# Designing a minibinder against a histidine phosphatase family protein

The target is a histidine phosphatase family protein from Alphaproteobacteria.

Target sequence: MNSRPPIYFVRHGETDWNKQGLIQGWIDTPLNERGHFQAREIASLLAALPGISQFDFIVSPLTRAKQTISYILAALDLPDHRVKEDAAVKELGFGIWEGKPFWELKASPVYPADDDGRYAWRPEGGESYADGNERISAWLAGIDRPTVVVAHGAIGRCLIGHVAGLDPASTVGLRTPQGCYCRLQDKNADWFDAQGGAA

Starting binder: MTADDLTDADRDVVELWIEYHLSGVESFDADRLEVTLRGPSGRLTTYTIDPSRADGNILDAANDAIDDVPDNQRVYGI

Structure prediction before any mutation:
């Protein structure tokens, strides 16, 4: 069986809610000043990839992701119609916890103590990592060209965990730095940043 | 804000925020408000949270102290 083409995952740039530790989910927060700078730097880094103007470009419908990918398109001199919005890569919904500090969730008795429990746990009105894995699995089946995808932390963990074959606890525990992109090829996840460091 | 204004709850929130915000955390000294990060090269760098930089919220001072932390160590757990 032929290997899947590479996927270049980008977590959107920083928002004020990231900085404040507030749970965003589907709340449509914009990039902050650092987030805009991060997006510009990542766009410059991606623009050096051979053949990138011919890749597919997919973005979460949330504003922070769309703002991030706009820098990538501008750096490549590509028109807006080259980007496909896809709800499959939208952030996980956190339901009633959206807008609350994450430390309030971690202190709550409804929040599972271990990462295996956290993988299956669905916040009221939201989605679990297991739900996210189901979305990503279906989305991956449609990927047939090298692709840049701009999305989010939790759904990005689902994507990386699925591609790398990680167990539930390892998936939930992944870190997804901003200002970086992750190349997903075969079972490998390799991180690159604008400071010239590979993960 | 001054160090005398800090409560144990303030220090706990800062510690959780550091764990949420950063990767490569080698240590956190809650009494001194110092976080030490290990970078990709293995180099250790210590960042000190100065409560006098806060405008009524210790997280203002925390964000100020880590403003120079490289982006590849800014991870935000959610």
């Amino acid at each position: 069986m032929n290997s899947r083409p590479p996927i270049y995952f980008v977590r959107h740039g920083e928002t004020d809610w990231n900085k404040q530790g507030l749970i965003q989910g589907w709340i449509d927060t914009p990039l902050n000043e650092r987030g805009h700078f991060q997006a510009r730097e990542i766009a410059s880094l991606l623009a050096a990839l051979p053949g990138i103007s011919q890749f597919d470009f997919i973005v979460s419908p949330l504003t922070r992701a769309k703002q991030t990918i706009s820098y990538i398109l501008a750096a490549l001199d590509l028109p807006d119609h080259r980007v496909k919005e896809d709800a499959a890569v939208k952030e996980l919904g956190f339901g009633i916890w959206e807008g609350k500090p994450f430390w309030e969730l971690k202190a709550s008795p409804v929040y599972p103590a271990d990462d295996d429990g956290r993988y299956a746990w669905r916040p009221e009105g939201g989605e679990s990592y297991a739900d996210g894995n189901e979305r990503i699995s279906a989305w991956l089946a449609g990927i047939d060209r090298p692709t840049v995808v701009v999305a989010h932390g939790a759904i990005g963990r689902c994507l990386i965990g699925h591609v790398a074959g990680l167990d539930p606890a390892s998936t939930v525990g992944l870190r997804t730095p901003q200002g970086c992109y992750c190349r997903l090829q075969d079972k490998n996840a390799d991180w690159f940043d604008a400071q010239g460091g590979a993960a | 804000m001054t160090a005398d204004d800090l409560t144990d709850a303030d220090r706990d929130v800062v510690e959780l925020w550091i764990e949420y915000h950063l990767s490569g955390v080698e240590s956190f000294d809650a009494d001194r408000l110092e976080v030490t990060l290990r970078g990709p090269s293995g180099r250790l760098t210590t960042y000190t949270i100065d409560p006098s930089r806060a405008d009524g919220n210790i997280l203002d001072a925390a964000n100020d102290a880590i403003d120079d932390v490289p982006d590849n160590q800014r991870v935000y757990g959610i």

All structures and binding outcomes here are computational predictions, not experimental measurements.

## The helices and the tail

Problem, round 1: Binder E19 grazes target R175, Y20 rests against target G21 and F102, and I78 against target I23 and F94. What does E19F/Y20Q/I78V do?

Solution: The calculation strongly disfavors it, and the starting design remains the incumbent, the best so far. No reliable pose emerges, so the damage cannot be traced to one edit.

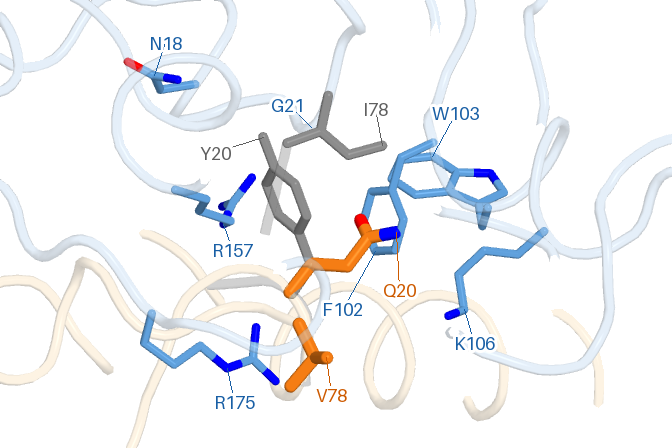
I78V and Y20Q are overlaid on the incumbent's pose near target G21, F102 and R157, with old side chains gray, new ones orange and target residues blue. Each close-up shows one of several predicted models, with close polar atoms joined by dashes; a bond that most other predictions lack is treated as absent in the text.

Problem, round 2: On the binder's first helix, V13 touches target W103, and L16 touches both F102 and W103. How does V13L/L16R fare?

Solution: Predicted affinity falls. Neither new residue keeps a steady contact, and binder L59 also leaves W103. Charged arginine may be a poor substitute for leucine on this aromatic patch, though V13L could contribute.

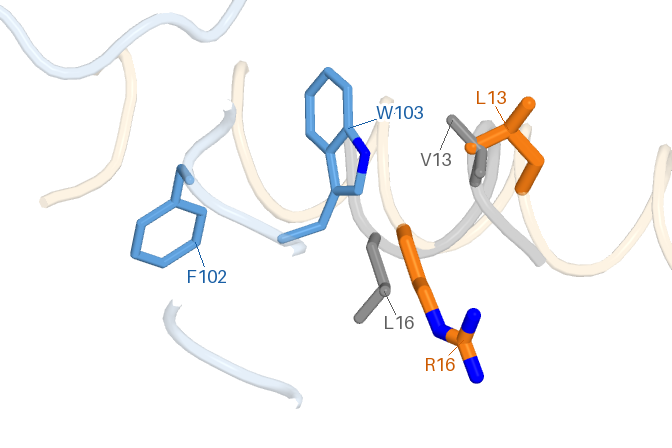
L16R and V13L are shown with target F102 and W103.

Problem, round 3: Binder L59, on the second helix, lies against target W103, while loop residue D67 forms a salt bridge and a backbone hydrogen bond with target R34. What follows from L59K/D67P?

Solution: The pair is predicted to impair binding severely, and the model finds no convincing pose. Putting a charge at a hydrophobic contact and replacing an acid with rigid proline are both plausible causes.

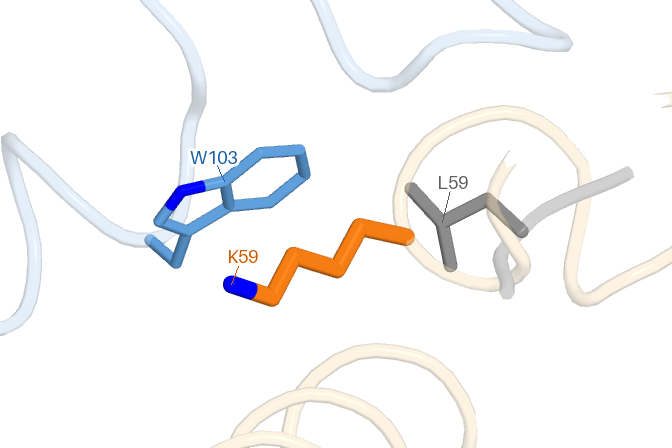
L59K is shown beside target W103.

Problem, round 4: Binder L59 contacts target W103, and N72 in the tail hydrogen-bonds to target D193. What happens with the aromatic pair L59Y/N72F?

Solution: It is predicted to weaken binding. Y59 keeps W103 and reaches target Q20, but binder W17 loses its hydrogen bond to the target K19 backbone. F72 trades D193 for target A199, perhaps because phenylalanine offers an acid no hydrogen bond.

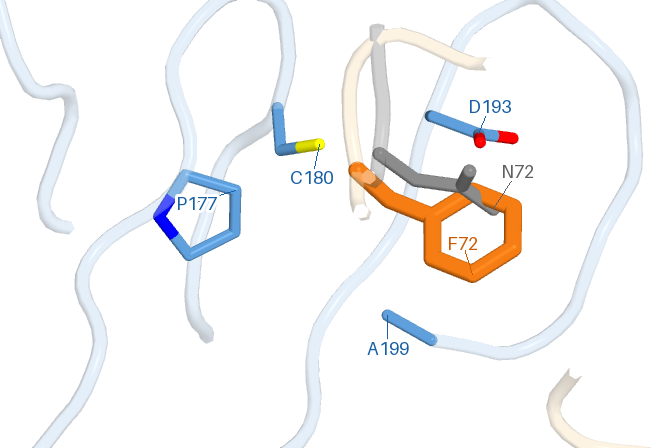
N72F is shown among target P177, C180, D193 and A199.

Problem, round 5: Binder D71 engages target R34 and Q38, N72 bonds to target D193, and Y76 bonds to target R11 and E14 while touching N18 and Q178. What comes of D71E/N72T/Y76R?

Solution: The calculation disfavors the set. E71 keeps R34 and Q38, but T72 touches D193 without a hydrogen bond, and R76 merely brushes target R157. Binder R74 also loses its backbone bond to Q178. Losing the tyrosine's network is a likely cost, though it is not tested alone.

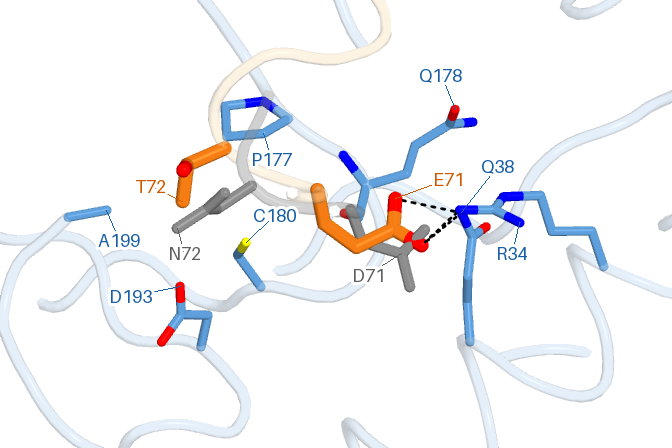
D71E and N72T are shown with target R34, Q38, D193 and A199.

Problem, round 6: Besides engaging target R34 and Q38, binder D71 sits near the like charge of target E41. Binder I78 touches target I23 and F94, and its backbone bonds to R11. How does D71N/I78M compare?

Solution: Predicted affinity is essentially unchanged, and the incumbent stays. N71 gives up the R34 salt bridge but hydrogen-bonds to Q38 and E41. M78 keeps the hydrophobic contacts, while backbone bonds to target R11 and R157 disappear. Gains and losses may cancel.

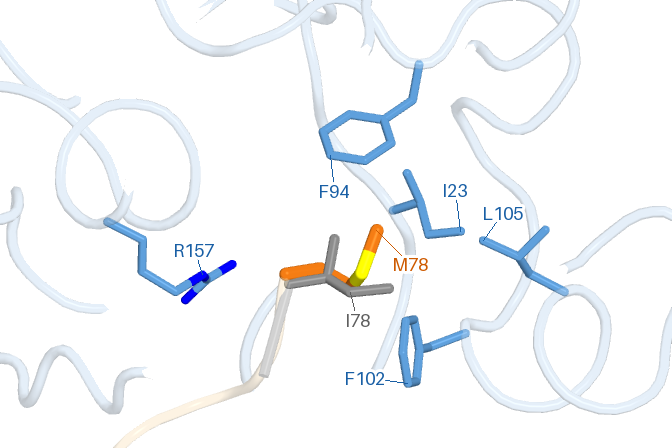
I78M is shown near target I23, F94 and F102.

Problem, round 7: Binder N72 hydrogen-bonds to target D193. What does N72R do alone?

Solution: Predicted affinity rises, and the variant becomes the incumbent. R72 forms a salt bridge with D193 and a hydrogen bond to the target G197 backbone, while binder Y20 gains contact with target K106. A long, positive side chain probably suits this acid, offering a charge pairing that asparagine, phenylalanine and threonine cannot.

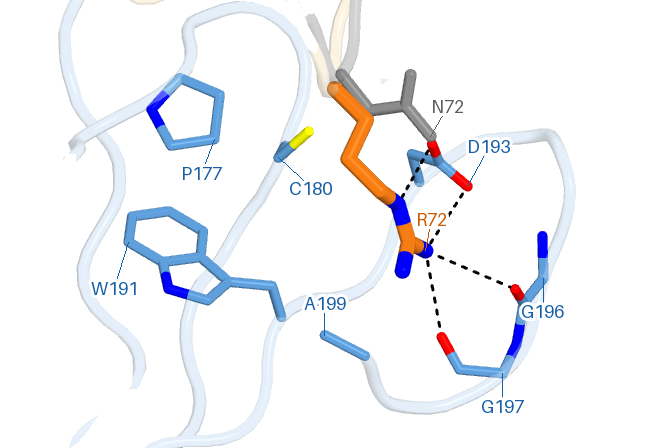
N72R is shown with target D193, G197 and A199.

Problem, round 8: Binder Y20 now lies against target F102 and K106, and G77 scarcely reaches target R157. What is the effect of Y20E/G77S?

Solution: The calculation finds little difference, so the incumbent stands. E20 keeps F102 and forms a salt bridge with K106, and the S77 backbone bonds to R157, but binder L16 loses K106. The new polar contacts may only offset the lost packing.

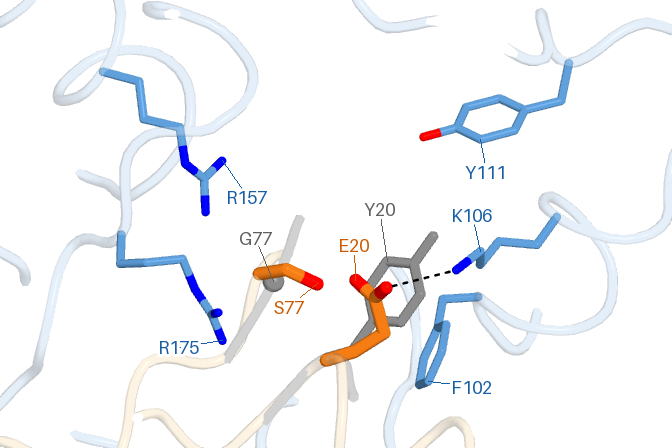
Y20E and G77S are shown with target F102, K106 and R157.

Problem, round 9: Binder L16 touches target F102, W103 and K106, L59 touches W103, and Y76 bonds to target R11 and E14. Where does L16F/L59Y/Y76W lead?

Solution: Predicted affinity falls sharply. F16 keeps its partners and Y59 adds target Q20 and G21, but W76 loses both hydrogen bonds. The backbone bond from binder R74 to target Q178 breaks too. As in round 5, replacing Y76 accompanies a loosened tail, suggesting that tyrosine's shape and hydroxyl matter.

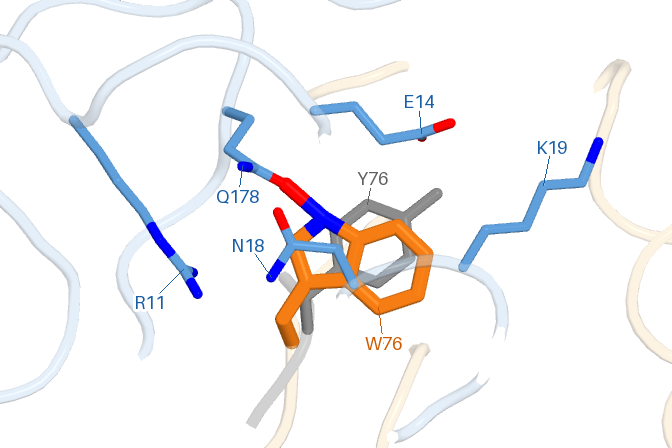
Y76W is shown among target R11, E14, N18, K19 and Q178.

Problem, round 10: Binder V13 touches target W103, W17 bonds to the target K19 backbone and touches F102, and D71 bonds to target Q38. How does V13I/W17F/D71N fare?

Solution: The set is predicted to strengthen binding, and all three edits enter the incumbent. I13 keeps W103, while F17 makes only faint contacts. N71 bonds to target Q38 and E41 and touches G179. A neutral amide may suit the neighborhood of E41, but D71N also appears in the unchanged round 6, and no single edit can take the credit.

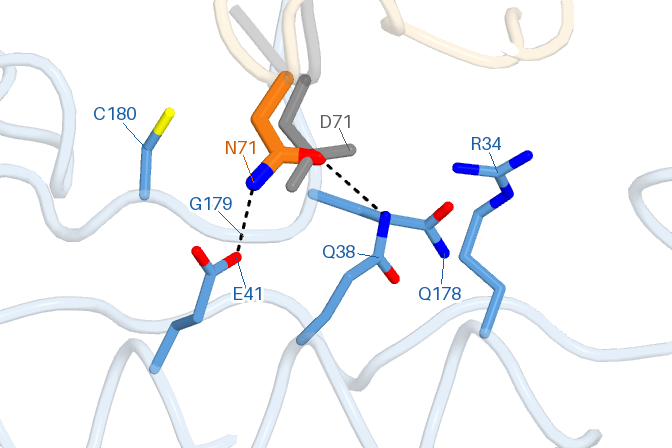
D71N is shown with target R34, Q38, E41 and G179.

## Around target K19 and R34

Problem, round 11: Binder N63, on the second helix, touches target K19 and hydrogen-bonds to its backbone. What does N63E do?

Solution: It is predicted to weaken binding greatly. E63 still touches K19 but loses the hydrogen bond and forms no salt bridge. Binder H21 bonds to that backbone instead, without making up the loss. Asparagine's amide can donate a hydrogen to a backbone carbonyl and charged glutamate cannot, which probably explains the drop.

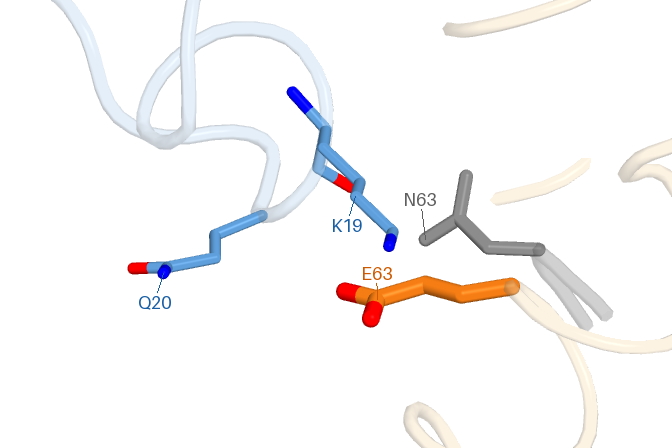
N63E is shown beside target K19 and Q20.

Problem, round 12: Binder N63 bonds to the target K19 backbone. Binder R74 pairs with target E14, lies against the like-charged R34 and bonds backbone to backbone with Q178. What about N63E/R74L?

Solution: The calculation strongly disfavors the pair. E63 again lacks the K19 bond, and L74 keeps R34 and Q178 but loses the salt bridge. N63E alone does comparable harm, so the leucine's share is unclear.

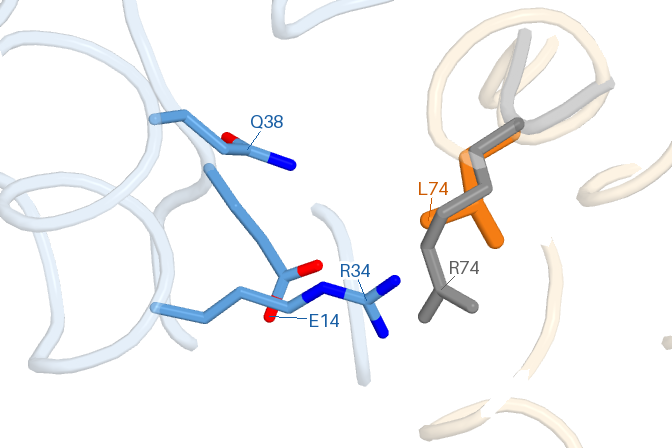
R74L is shown with target E14, R34 and Q38.

Problem, round 13: Binder P40 just reaches target A198, N63 bonds to target K19, and D67 forms a salt bridge and a backbone bond with target R34. What results from P40W/N63E/D67K?

Solution: Predicted affinity falls steeply. W40 only skims target G197, E63 loses the K19 bond, and K67 hardly meets R34. Lysine facing arginine is probably unhelpful, but N63E could account for the result by itself.

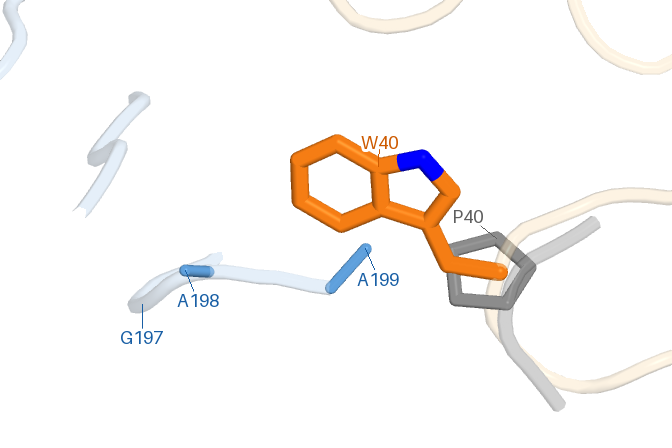
P40W is shown near target G197, A198 and A199.

Problem, round 14: Binder N63 bonds to target K19, and N71 to target Q38 and E41. How does N63E/N71D compare with the incumbent?

Solution: It is predicted to impair binding, though less than N63E alone. E63 again loses its backbone bond. D71 regains the R34 salt bridge despite nearby E41, and binder D67 switches from R34 to K19. These pairings may soften the loss, so asparagine is not always preferable at position 71.

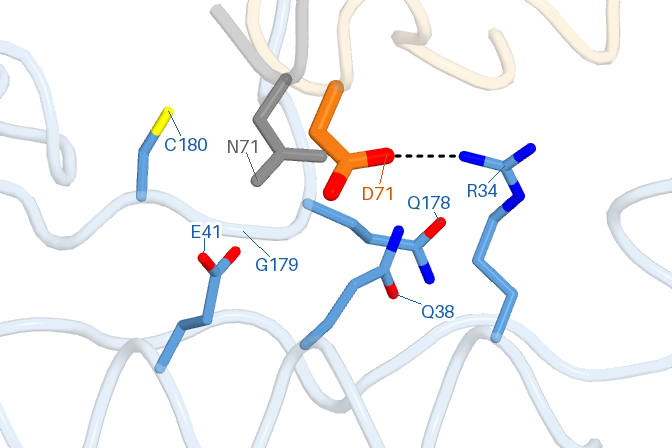
N71D is shown with target R34, Q38 and E41.

## The hydrophobic surfaces and neighboring loops

Problem, round 15: Binder L16 rests on target F102 and K106, and I78 on target I23. What does L16Q/I78W bring?

Solution: Predicted affinity falls. Q16 keeps only F102, and binder N71 loses its bond to target Q38. W78 leaves I23 for target F94, F102, L105 and Y111. The bulky ring may shift the tail, or polar glutamine may pack less well than leucine; this round cannot separate the two.

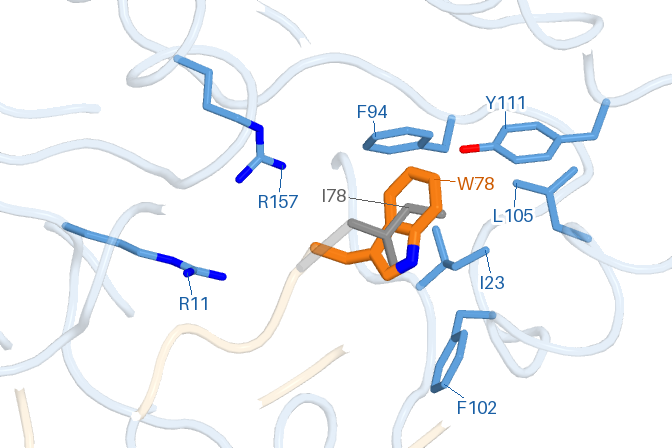
I78W is shown among target I23, F94, F102, L105 and Y111.

Problem, round 16: Binder H21 touches target F102, while R74 engages target E14, R34 and Q178. What happens with H21W/R74S?

Solution: The pair is strongly disfavored by the calculation, and no trustworthy pose remains. Tryptophan might crowd the helix and serine might leave the tail unsupported, but there are no contacts to check either idea against.

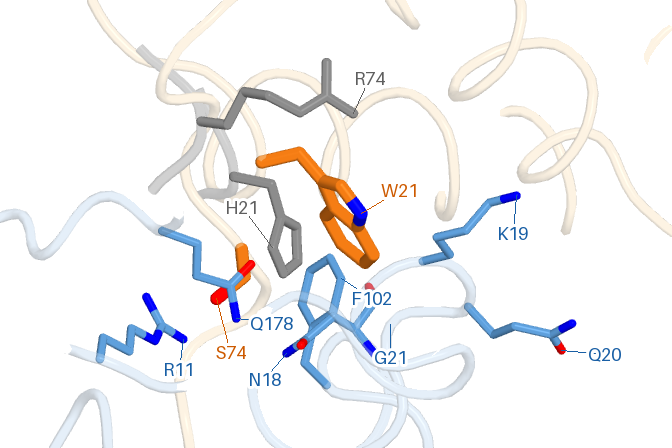
R74S and H21W are overlaid on the incumbent's pose near target K19, F102 and Q178.

Problem, round 17: Binder R74 pairs with target E14 but also lies against positive target R34. What does R74L do by itself?

Solution: It is predicted to weaken binding. L74 retains only the backbone bond to target Q178. Arginine's salt bridge and its packing against R34 apparently outweigh the repulsion between the two.

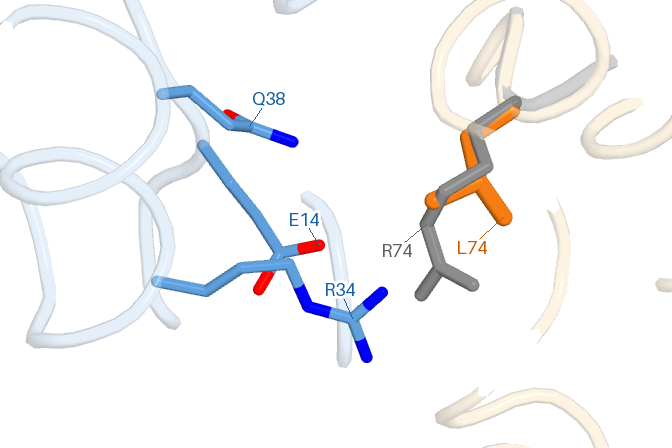
R74L is shown beside target E14, R34 and Q38.

Problem, round 18: Binder L22, in the loop after the first helix, lightly touches target R175, and L59 lies against target W103. How does L22W/L59V fare?

Solution: The pair is predicted to improve binding and enters the incumbent. W22 bonds to R175 through its backbone, and V59 keeps W103. Binder D67 loses its backbone bond to target R34, and R74 its salt bridge to target E14. Tryptophan may settle the loop, or compact valine may fit better, but the contacts do not fully explain the gain.

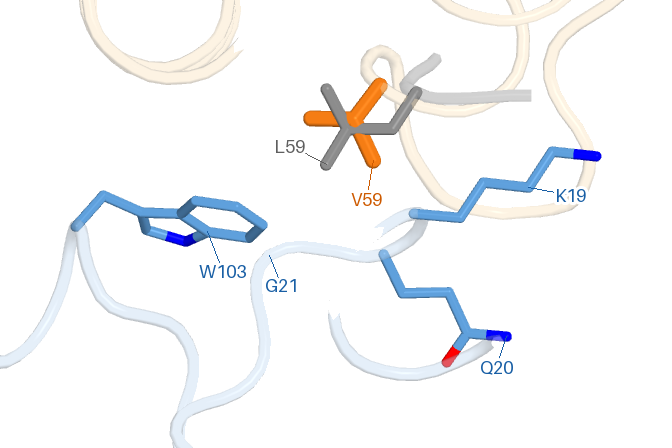
L59V is shown with target K19, Q20, G21 and W103.

## What the target wants from a binder

The best design carries V13I/W17F/L22W/L59V/D71N/N72R. It has a confidently modelled interface and is strongly favored by the calculation over the start.

Final binder: MTADDLTDADRDIVELFIEYHWSGVESFDADRLEVTLRGPSGRLTTYTIDPSRADGNIVDAANDAIDDVPNRQRVYGI

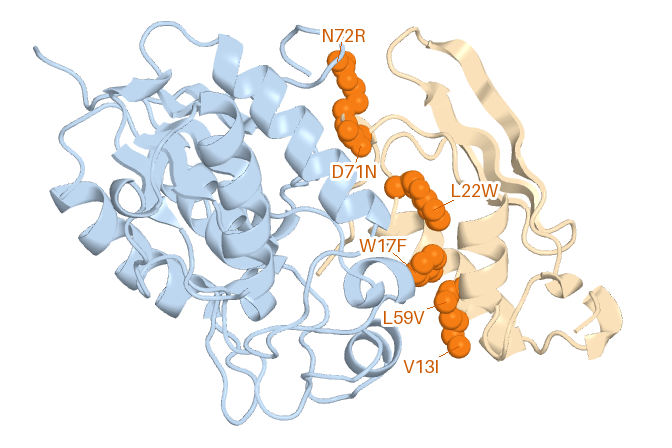
The whole final complex is shown with the target pale blue, the binder pale orange and the side chains that differ from the start as orange spheres.

On the helices, the predictions favor hydrophobic side chains against target F102 and W103: binder I13, L16, F17 and V59. Binder Y20 meets target F102 and K106, though glutamate there is tolerated alongside G77S. Position 63 favors asparagine, probably as a hydrogen-bond donor to the target K19 backbone.

In the tail, they favor arginine at binder position 72, opposite target D193, and arginine over leucine at 74, although the best design lacks that residue's salt bridge. Position 71 takes a polar side chain near target Q38 and E41. Binder Y76 bonds to target R11 and E14, and a medium-sized hydrophobic residue at 78 covers target I23 and F94. Backbone bonds from binder positions 19, 22, 74 and 75 to target R175, Q178 and R11 complete the interface.

The clearest edit to avoid is N63E, followed by R74L. The predictions also argue against charged or polar residues at binder position 16, lysine or tyrosine at 59, and replacing D67 or Y76, although those edits are only tested in combination.